# A nanobody on the helical face of a helix-turn-helix protein

The nanobody covered a largely helical surface of its target, a helix-turn-helix conjugative transposon-like domain-containing protein from Chengkuizengella. Phenylalanines, leucines and isoleucines formed a nonpolar patch there, bordered by acidic residues and a lysine.

Target sequence: MQKEGNSNHTSEDRYFLTLVEKAKTGDKESMNEILQLFEEDILKLIKYIPMPREDANQALITEFLSLILEEPKKN

Starting nanobody: EVQLVESGGGLVQAGESLRLSCAASGSTSFIFSTGWYRQPPGKQREGVAAITFFGSTIYAESVKGRFAISKANAKNTVYLQMNSLRPEDTAVYYCKVDRFSREYWGQGTQVTVSS

Predicted starting complex, target first:
């Protein structure tokens, strides 16, 4: 059973949202931390993009940051 | 903590359709991707389809044009529409979520396609 500890996922969510708020003000360290949180997720997708690996990585990072920094808060 | 519940599996005849559902609960904010995997009898688990945070879809070659993955935003649910089913699609189908570089798996739902 994995239904205990409601506060654990709340703390992780709050930490992530704090990073997003800082990154929106231009804080580069927070932006790097966001990318580190999703590093393995991004790496898994690179192989499905028909581009050189470095270009695919840059394209994914750019699109990911655009979505994270421009949309989540306004809905 | 993300918990996943698959549903929609069953027994169907070749050529028919099924729609699988994967409902996510718990810490579901900022899910990076949701995918479907399957394990045919006596074989290793293999990827079927995925939908990402970006809305992009990825399909295994063997299901392209027959299966479609989609997401219902308000319900934290991802669907796999499986059309033109074949006996080789028979497998236990598993949902997987990627979040903050961790993987979460459901318990699986059986799909059996008879000829």
């Amino acid at each position: 059973m994995q239904k205990e500890g409601n506060s654990n996922h709340t703390s992780e969510d709050r930490y992530f949202l704090t990073l997003v708020e800082k990154a929106k003000t231009g804080d580069k360290e927070s932006m790097n931390e966001i990318l580190q949180l999703f590093e393995e997720d991004i790496l898994k997708l690179i192989k499905y993009i028909p581009m050189p690996r470095e270009d695919a990585n840059q394209a994914l990072i750019t699109e990911f940051l655009s979505l994270i920094l421009e949309e989540p808060k306004k809905n | 903590e993300v918990q996943l519940v698959e549903s929609g599996g069953g027994l169907v005849q070749a050529g028919e359709s099924l729609r699988l559902s994967c409902a996510a609960s718990g810490s579901t904010s900022f899910i990076f991707s949701t995918g479907w995997y399957r394990q045919p009898p006596g074989k290793q688990r293999e990827g079927v389809a995925a939908i990402t945070f970006f809305g992009s879809t990825i399909y295994a070659e063997s299901v392209k044009g027959r299966f479609a993955i989609s997401k219902a935003n308000a319900k934290n649910t991802v669907y796999l529409q499986m059309n033109s089913l074949r006996p080789e699609d028979t497998a236990v189908y598993y949902c997987k979520v990627d979040r903050f570089s961790r993987e979460y798996w459901g318990q699986g739902t059986q799909v059996t396609v008879s000829s």

All structures and binding outcomes here were predicted by computer, not measured. Numbering is sequential along each chain rather than by an antibody scheme. Each round made replacements in the baseline, the best nanobody so far, and was compared with it.

## Round 1: F30N and S101R

Binder Phe30, in CDR1, lay against target Phe16, Leu17 and Ile68. Binder Ser101, in CDR3, hydrogen-bonded to the target backbone at Leu37, Glu39 and Glu40. Replacing both brought a large predicted loss. No reliable pose emerged, perhaps because asparagine offered little nonpolar surface and arginine crowded the backbone site.

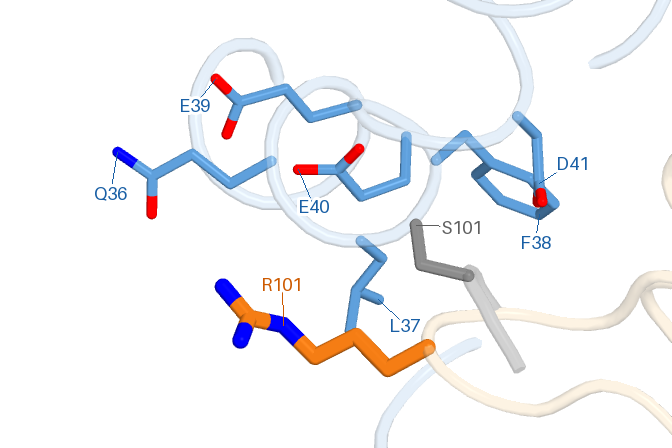
S101R overlaid on the earlier pose beside target Gln36 to Asp41, with the old side chain gray, the new orange and target residues blue. Only one of the repeated predictions is pictured each time, with dashes for its possible hydrogen bonds; the discussion ignores those that don't recur across predictions.

## Round 2: S33T and S56L

Neither binder serine, Ser33 in CDR1 or Ser56 in CDR2, had a steady target contact. The pair was computed to be favorable and entered the baseline. Thr33 grazed target Leu45, and Leu56 brushed target Tyr48 and Ile49, plausibly extending the nonpolar coverage.

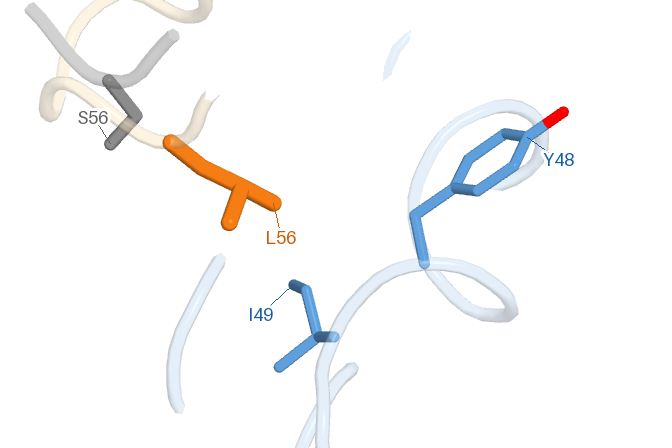
S56L beside target Tyr48 and Ile49.

## Round 3: T28A

Binder Thr28, in CDR1, made no lasting contact with the target. Alanine gave a predicted gain and was kept. It had no steady partner either, but binder Ser29 gained a hydrogen bond to target Asp13, and binder Phe30 reached target Phe38 and Phe64, suggesting that the loop had settled differently.

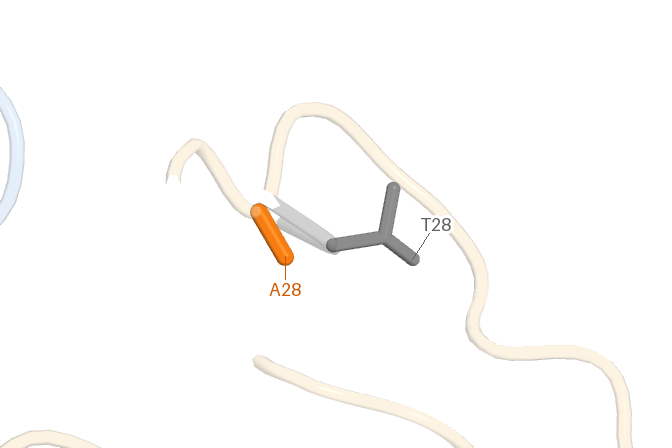
T28A, with no target residue near enough to draw.

## Round 4: T33G and E103D

Binder Thr33 skimmed target Leu45, while Glu103 in CDR3 formed a salt bridge with target Lys44. The change was computed to be strongly unfavorable. Asp103 kept the bridge, but binder Asp98 lost its own to that lysine, and Gly33 had no steady contact. Glycine's flexibility or the shorter acid may have disturbed the loops.

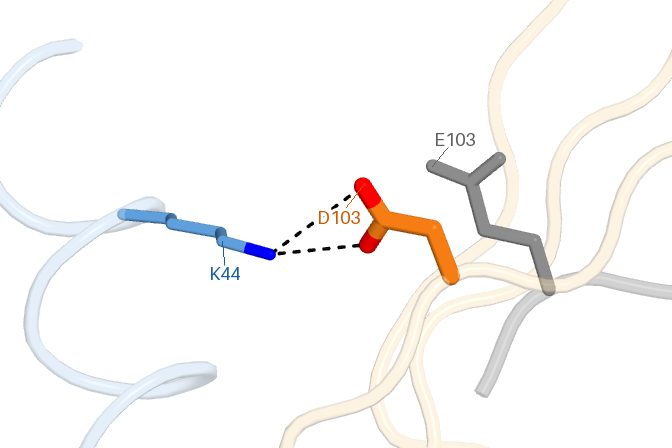
E103D beside target Lys44.

## Round 5: L56S

Binder Leu56 lightly touched target Tyr48 and Ile49. Restoring serine produced a predicted loss. Those contacts vanished, as did the bond from binder Ser29 to target Asp13, so leucine apparently contributed despite its marginal position.

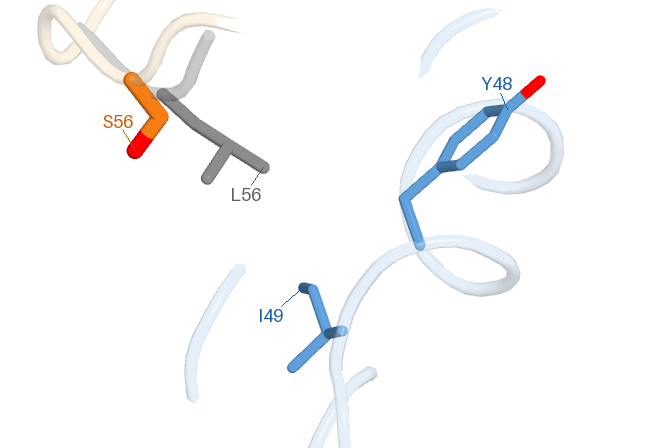
L56S beside target Tyr48 and Ile49.

## Round 6: F30H and R102F

Binder Phe30 nestled among target Phe16, Phe38, Phe64, Leu67 and Ile68, and Arg102 in CDR3 paired with target Glu12. A large predicted loss followed their replacement. The nanobody could not be placed reliably, possibly reflecting a more polar ring in an oily site, the missing charge, or both.

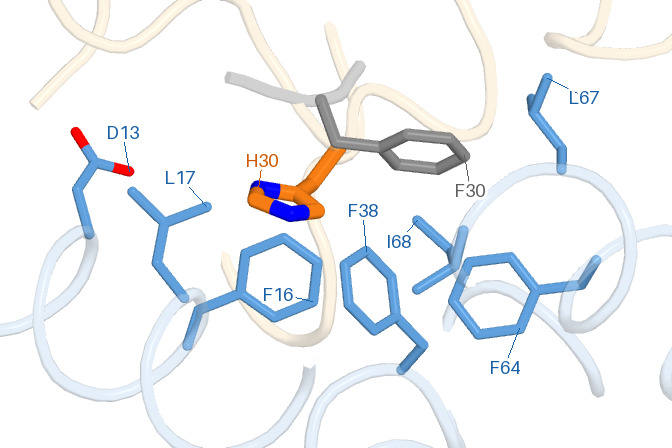
F30H overlaid on the earlier pose, near target Phe16, Phe38, Phe64, Leu67 and Ile68.

## Round 7: I58W and S101T

Ile58 in CDR2 rested on target Tyr48, and binder Ser101 bonded to the target backbone. These replacements were computed to be highly unfavorable, leaving the pose uncertain. Threonine retained a hydroxyl, but its extra methyl, or tryptophan's bulk, may not have fitted.

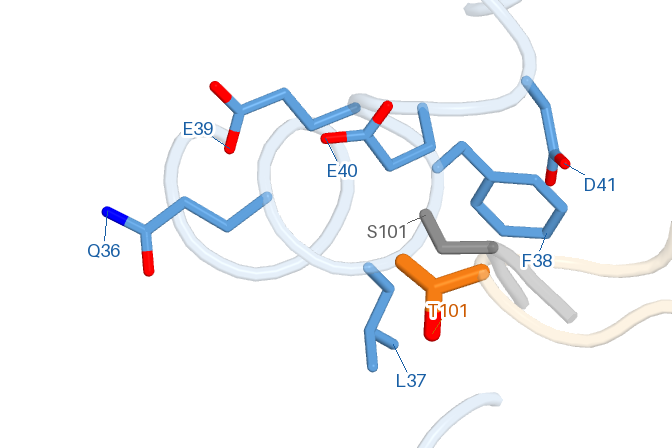
S101T overlaid on the earlier pose beside target Gln36 to Asp41.

## Round 8: T33A and D98E

Binder Thr33 bordered target Leu45, while Asp98 in CDR3 bridged to target Lys44 near the like-charged target Asp41. The result was a predicted loss. Ala33 made no steady contact, and Glu98 lost the bridge while staying near Asp41, probably retaining repulsion without the compensating attraction.

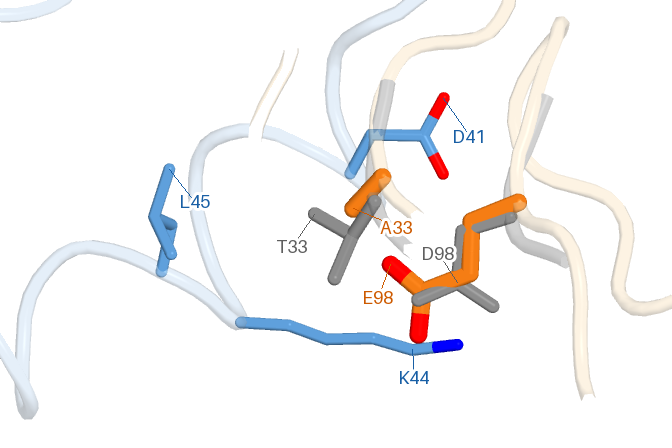
D98E and T33A with target Asp41, Lys44 and Leu45.

## Round 9: F32D and T33S

Phe32 in CDR1 sat among target Phe38, Asp41, Ile42, Leu45 and Phe64, with binder Thr33 just reaching Leu45. The predicted loss was severe. The pose shifted, leaving Asp32 without a steady partner and Ser33 grazing target Asp41. A carboxylate was presumably ill suited to a nonpolar site with an acidic edge.

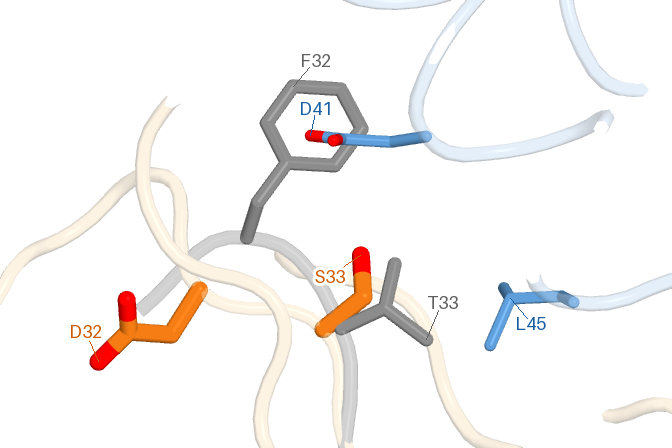
F32D and T33S near target Asp41 and Leu45, with the old binder overlaid on the new pose.

## Round 10: F30I and S101Y

Binder Phe30 met the target's phenylalanine cluster, and binder Ser101 held its backbone. This combination was computed to be unfavorable. In a different pose, Ile30 contacted target Asp13, Phe16 and Leu17, while Tyr101 lay on target Leu37 and bonded to the backbone of target Gln36. Tyrosine was probably too large to reproduce serine's bonds.

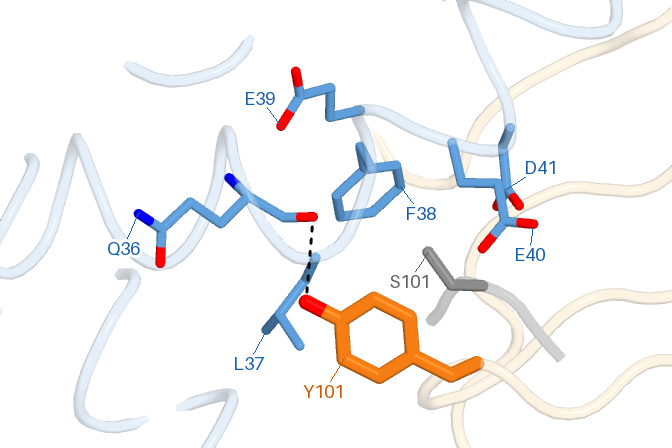
S101Y beside target Gln36 to Asp41.

## Round 11: F30K and R99N

Binder Phe30 occupied the nonpolar patch, and Arg99 in CDR3 formed a salt bridge with target Asp13. Exchanging them caused a heavy predicted loss, with no dependable pose. Adding charge at an oily site while removing it opposite an acid was a likely cause.

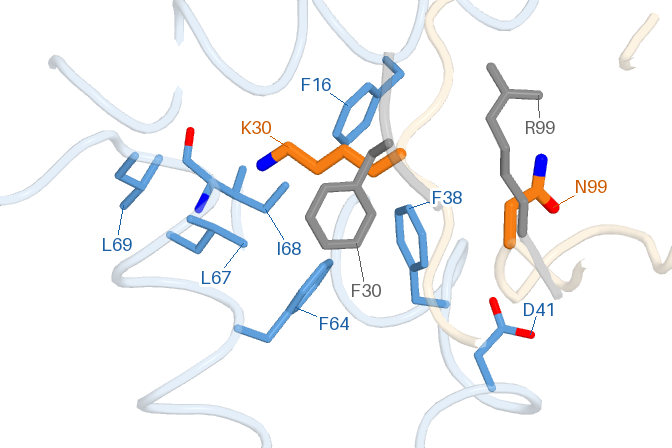
F30K and R99N overlaid on the earlier pose, near target Phe16, Phe38, Asp41 and Phe64.

## Round 12: F100V and R102L

Phe100 in CDR3 pressed against target Glu12, Phe16 and Phe38, its backbone bonding to target Asp41. Binder Arg102 paired with that same Glu12. The aliphatic replacements were computed to be very unfavorable. No clear pose was found, conceivably because aromatic packing and a salt bridge were removed together.

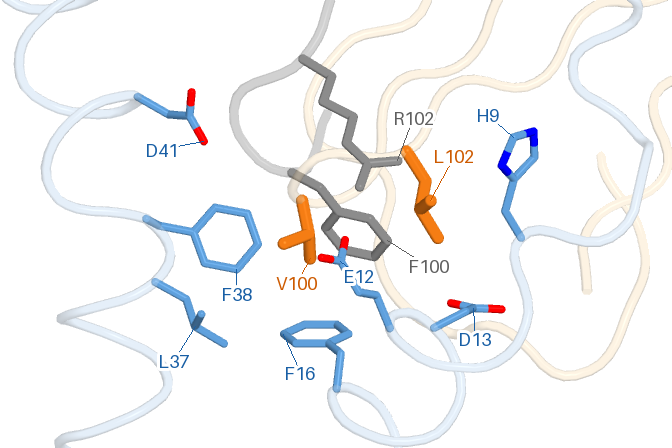
F100V and R102L near target Glu12, Phe16, Phe38 and Asp41.

## Round 13: T33S

Binder Thr33 made glancing contact with target Leu45. Returning it to serine led to a predicted loss. The contact disappeared, suggesting that threonine's methyl helped, through packing or by shaping the loop.

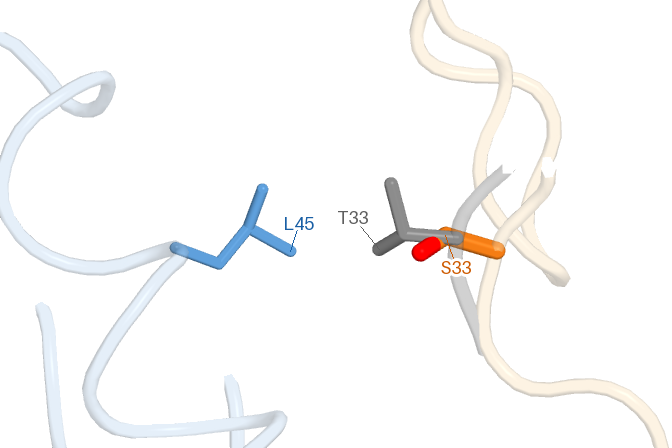
T33S beside target Leu45.

## Round 14: F53M and R99K

Phe53 in CDR2 touched target Glu63, Phe64 and Leu67, and binder Arg99 paired with target Asp13. A predicted gain carried both replacements into the baseline. Met53 retained Phe64 and Leu67 as partners, and Lys99 kept the salt bridge. Binder Phe54 gained target Phe64, while binder Phe30 traded target Phe38 and Phe64 for Asp13 and Leu17. Flexible methionine may have eased repacking, although neither replacement was tested alone.

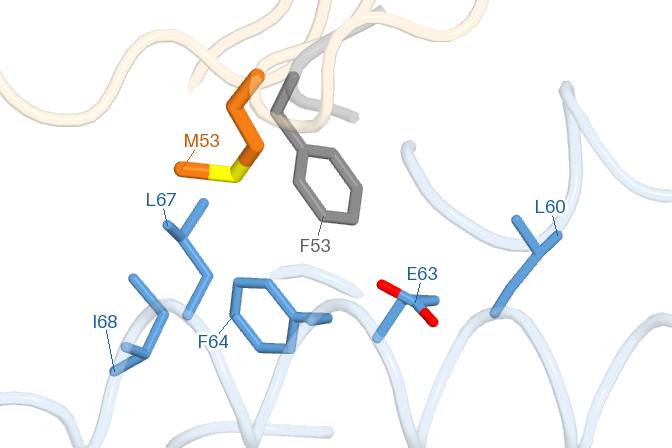
F53M among target Leu60, Glu63, Phe64, Leu67 and Ile68.

## Round 15: F100L

Binder Phe100 still covered target Glu12, Phe16 and Phe38. Leucine was computed to be strongly unfavorable. It touched both phenylalanines but lost Glu12 and the backbone bond to target Asp41, and binder Asp98 lost its bridge to target Lys44. The flat ring seemed to supply a shape that hydrophobicity alone could not.

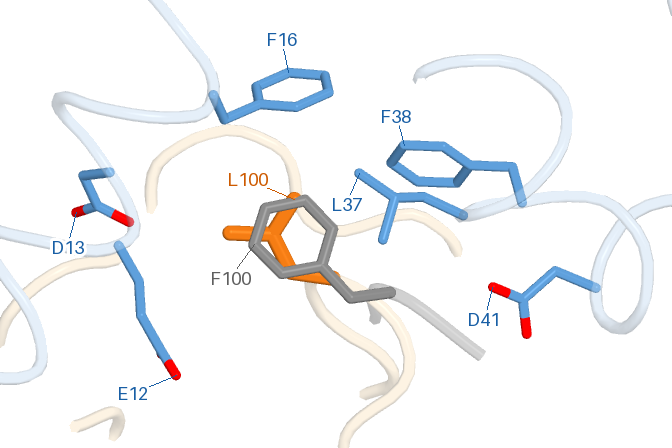
F100L near target Glu12, Phe16, Phe38 and Asp41.

## Round 16: F32D and E103Y

Binder Phe32 lodged near target Phe38, Ile42 and Leu45, while binder Glu103 bridged to target Lys44. The variant showed a large predicted loss and no trustworthy pose. As in round 9, aspartate probably mismatched the nonpolar site, and here a bridging charge was also removed.

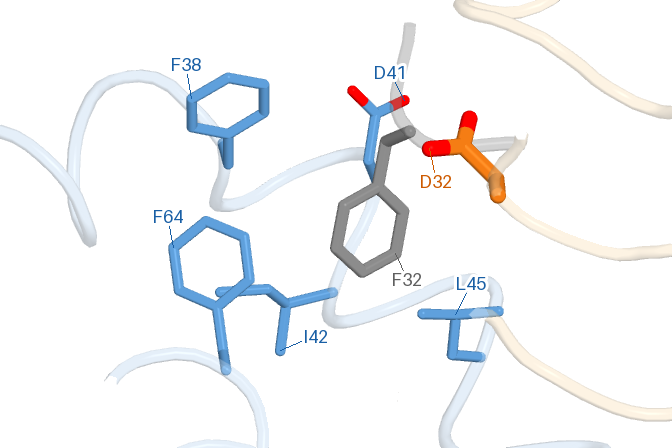
F32D among target Phe38, Asp41, Ile42, Leu45 and Phe64.

## Round 17: S29I

Ser29 in CDR1 only brushed target His9 and Asp13. Isoleucine brought a steep predicted loss, and the pose became uncertain. Such faint contacts did not explain the effect, though a branched side chain might have distorted the loop.

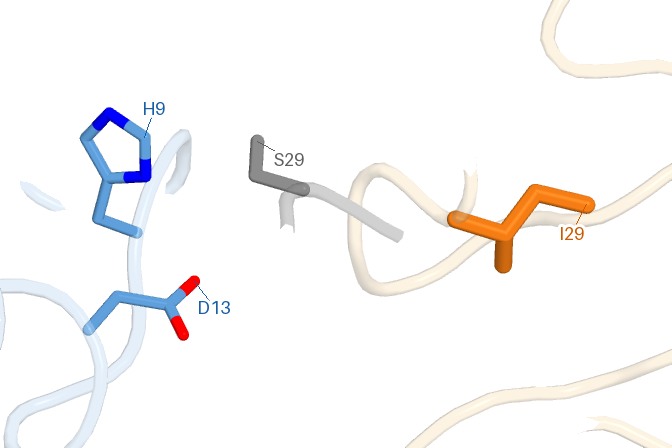
S29I overlaid on the earlier pose beside target His9 and Asp13.

## Round 18: K96W and K99D

In CDR3, Lys96 stood near the like-charged target Lys44, and binder Lys99 paired with target Asp13. The double replacement was computed to be highly unfavorable. No convincing pose remained: an acid facing Asp13, or tryptophan's bulk, may have outweighed any relief of repulsion.

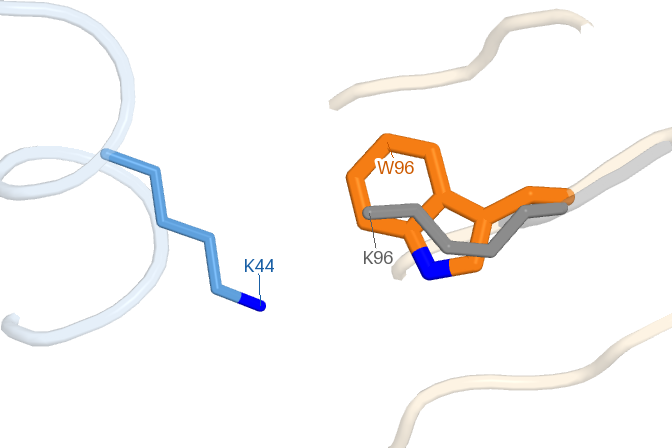
K96W overlaid on the earlier pose beside target Lys44.

## Round 19: F30Y and F100H

Binder Phe30 contacted target Asp13, Phe16 and Leu17, and binder Phe100 met target Glu12, Phe16 and Phe38. The predicted loss was large. Tyr30 lay on target Phe16, Leu17 and Ile68, while His100 kept its predecessor's partners and added a hydrogen bond to Glu12. The contacts gave no clear explanation, but burying polar groups may have been costly.

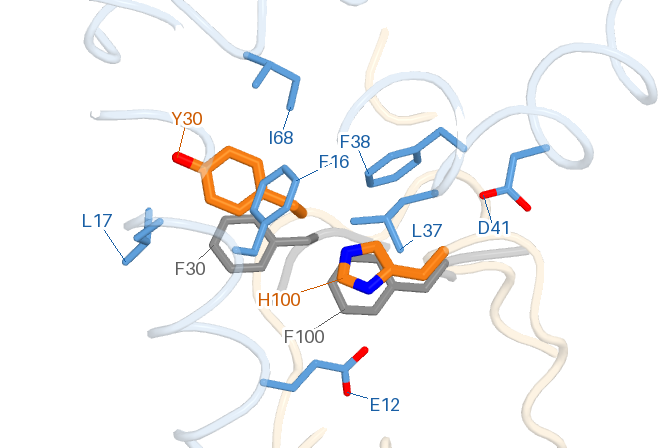
F100H and F30Y near target Glu12, Phe16, Leu17, Phe38 and Ile68.

## The resulting design and the target's preferences

The best design arose in round 14. It carried T28A, S33T, F53M, S56L and R99K, with a confidently modelled interface and a large predicted gain over the start.

Final nanobody: EVQLVESGGGLVQAGESLRLSCAASGSASFIFTTGWYRQPPGKQREGVAAITMFGLTIYAESVKGRFAISKANAKNTVYLQMNSLRPEDTAVYYCKVDKFSREYWGQGTQVTVSS

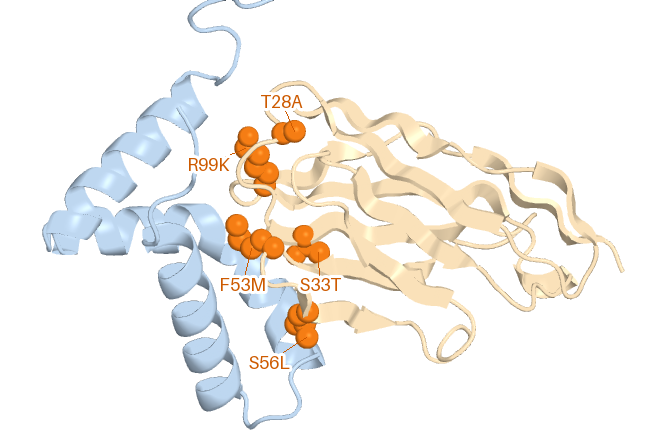
The final complex, with the target pale blue, the binder pale orange and side chains that differ from the start as orange spheres.

The predictions favored a nonpolar core built on binder Phe30, Phe32 and Phe100, covering the target surface around Phe16, Phe38 and Leu45. The evidence was most direct for Phe100, since the other two were only changed in pairs. In CDR2, Met53, Phe54 and Ile58 extended the packing. At the margins, the binder fared better with threonine at 33, leucine at 56 and small side chains at 28 and 29.

Around that core, the favored designs kept the small binder Ser101 against the target backbone and matched the target's charges: a positive residue at binder 99 for target Asp13, binder Arg102 for target Glu12, and binder Asp98 and Glu103 for target Lys44. These preferences also rested on paired replacements.

The predictions argued against polar or charged groups in the aromatic core, aliphatic substitutes for binder Phe100, added bulk at binder 29 or 101, and removal of the salt bridges at the rim.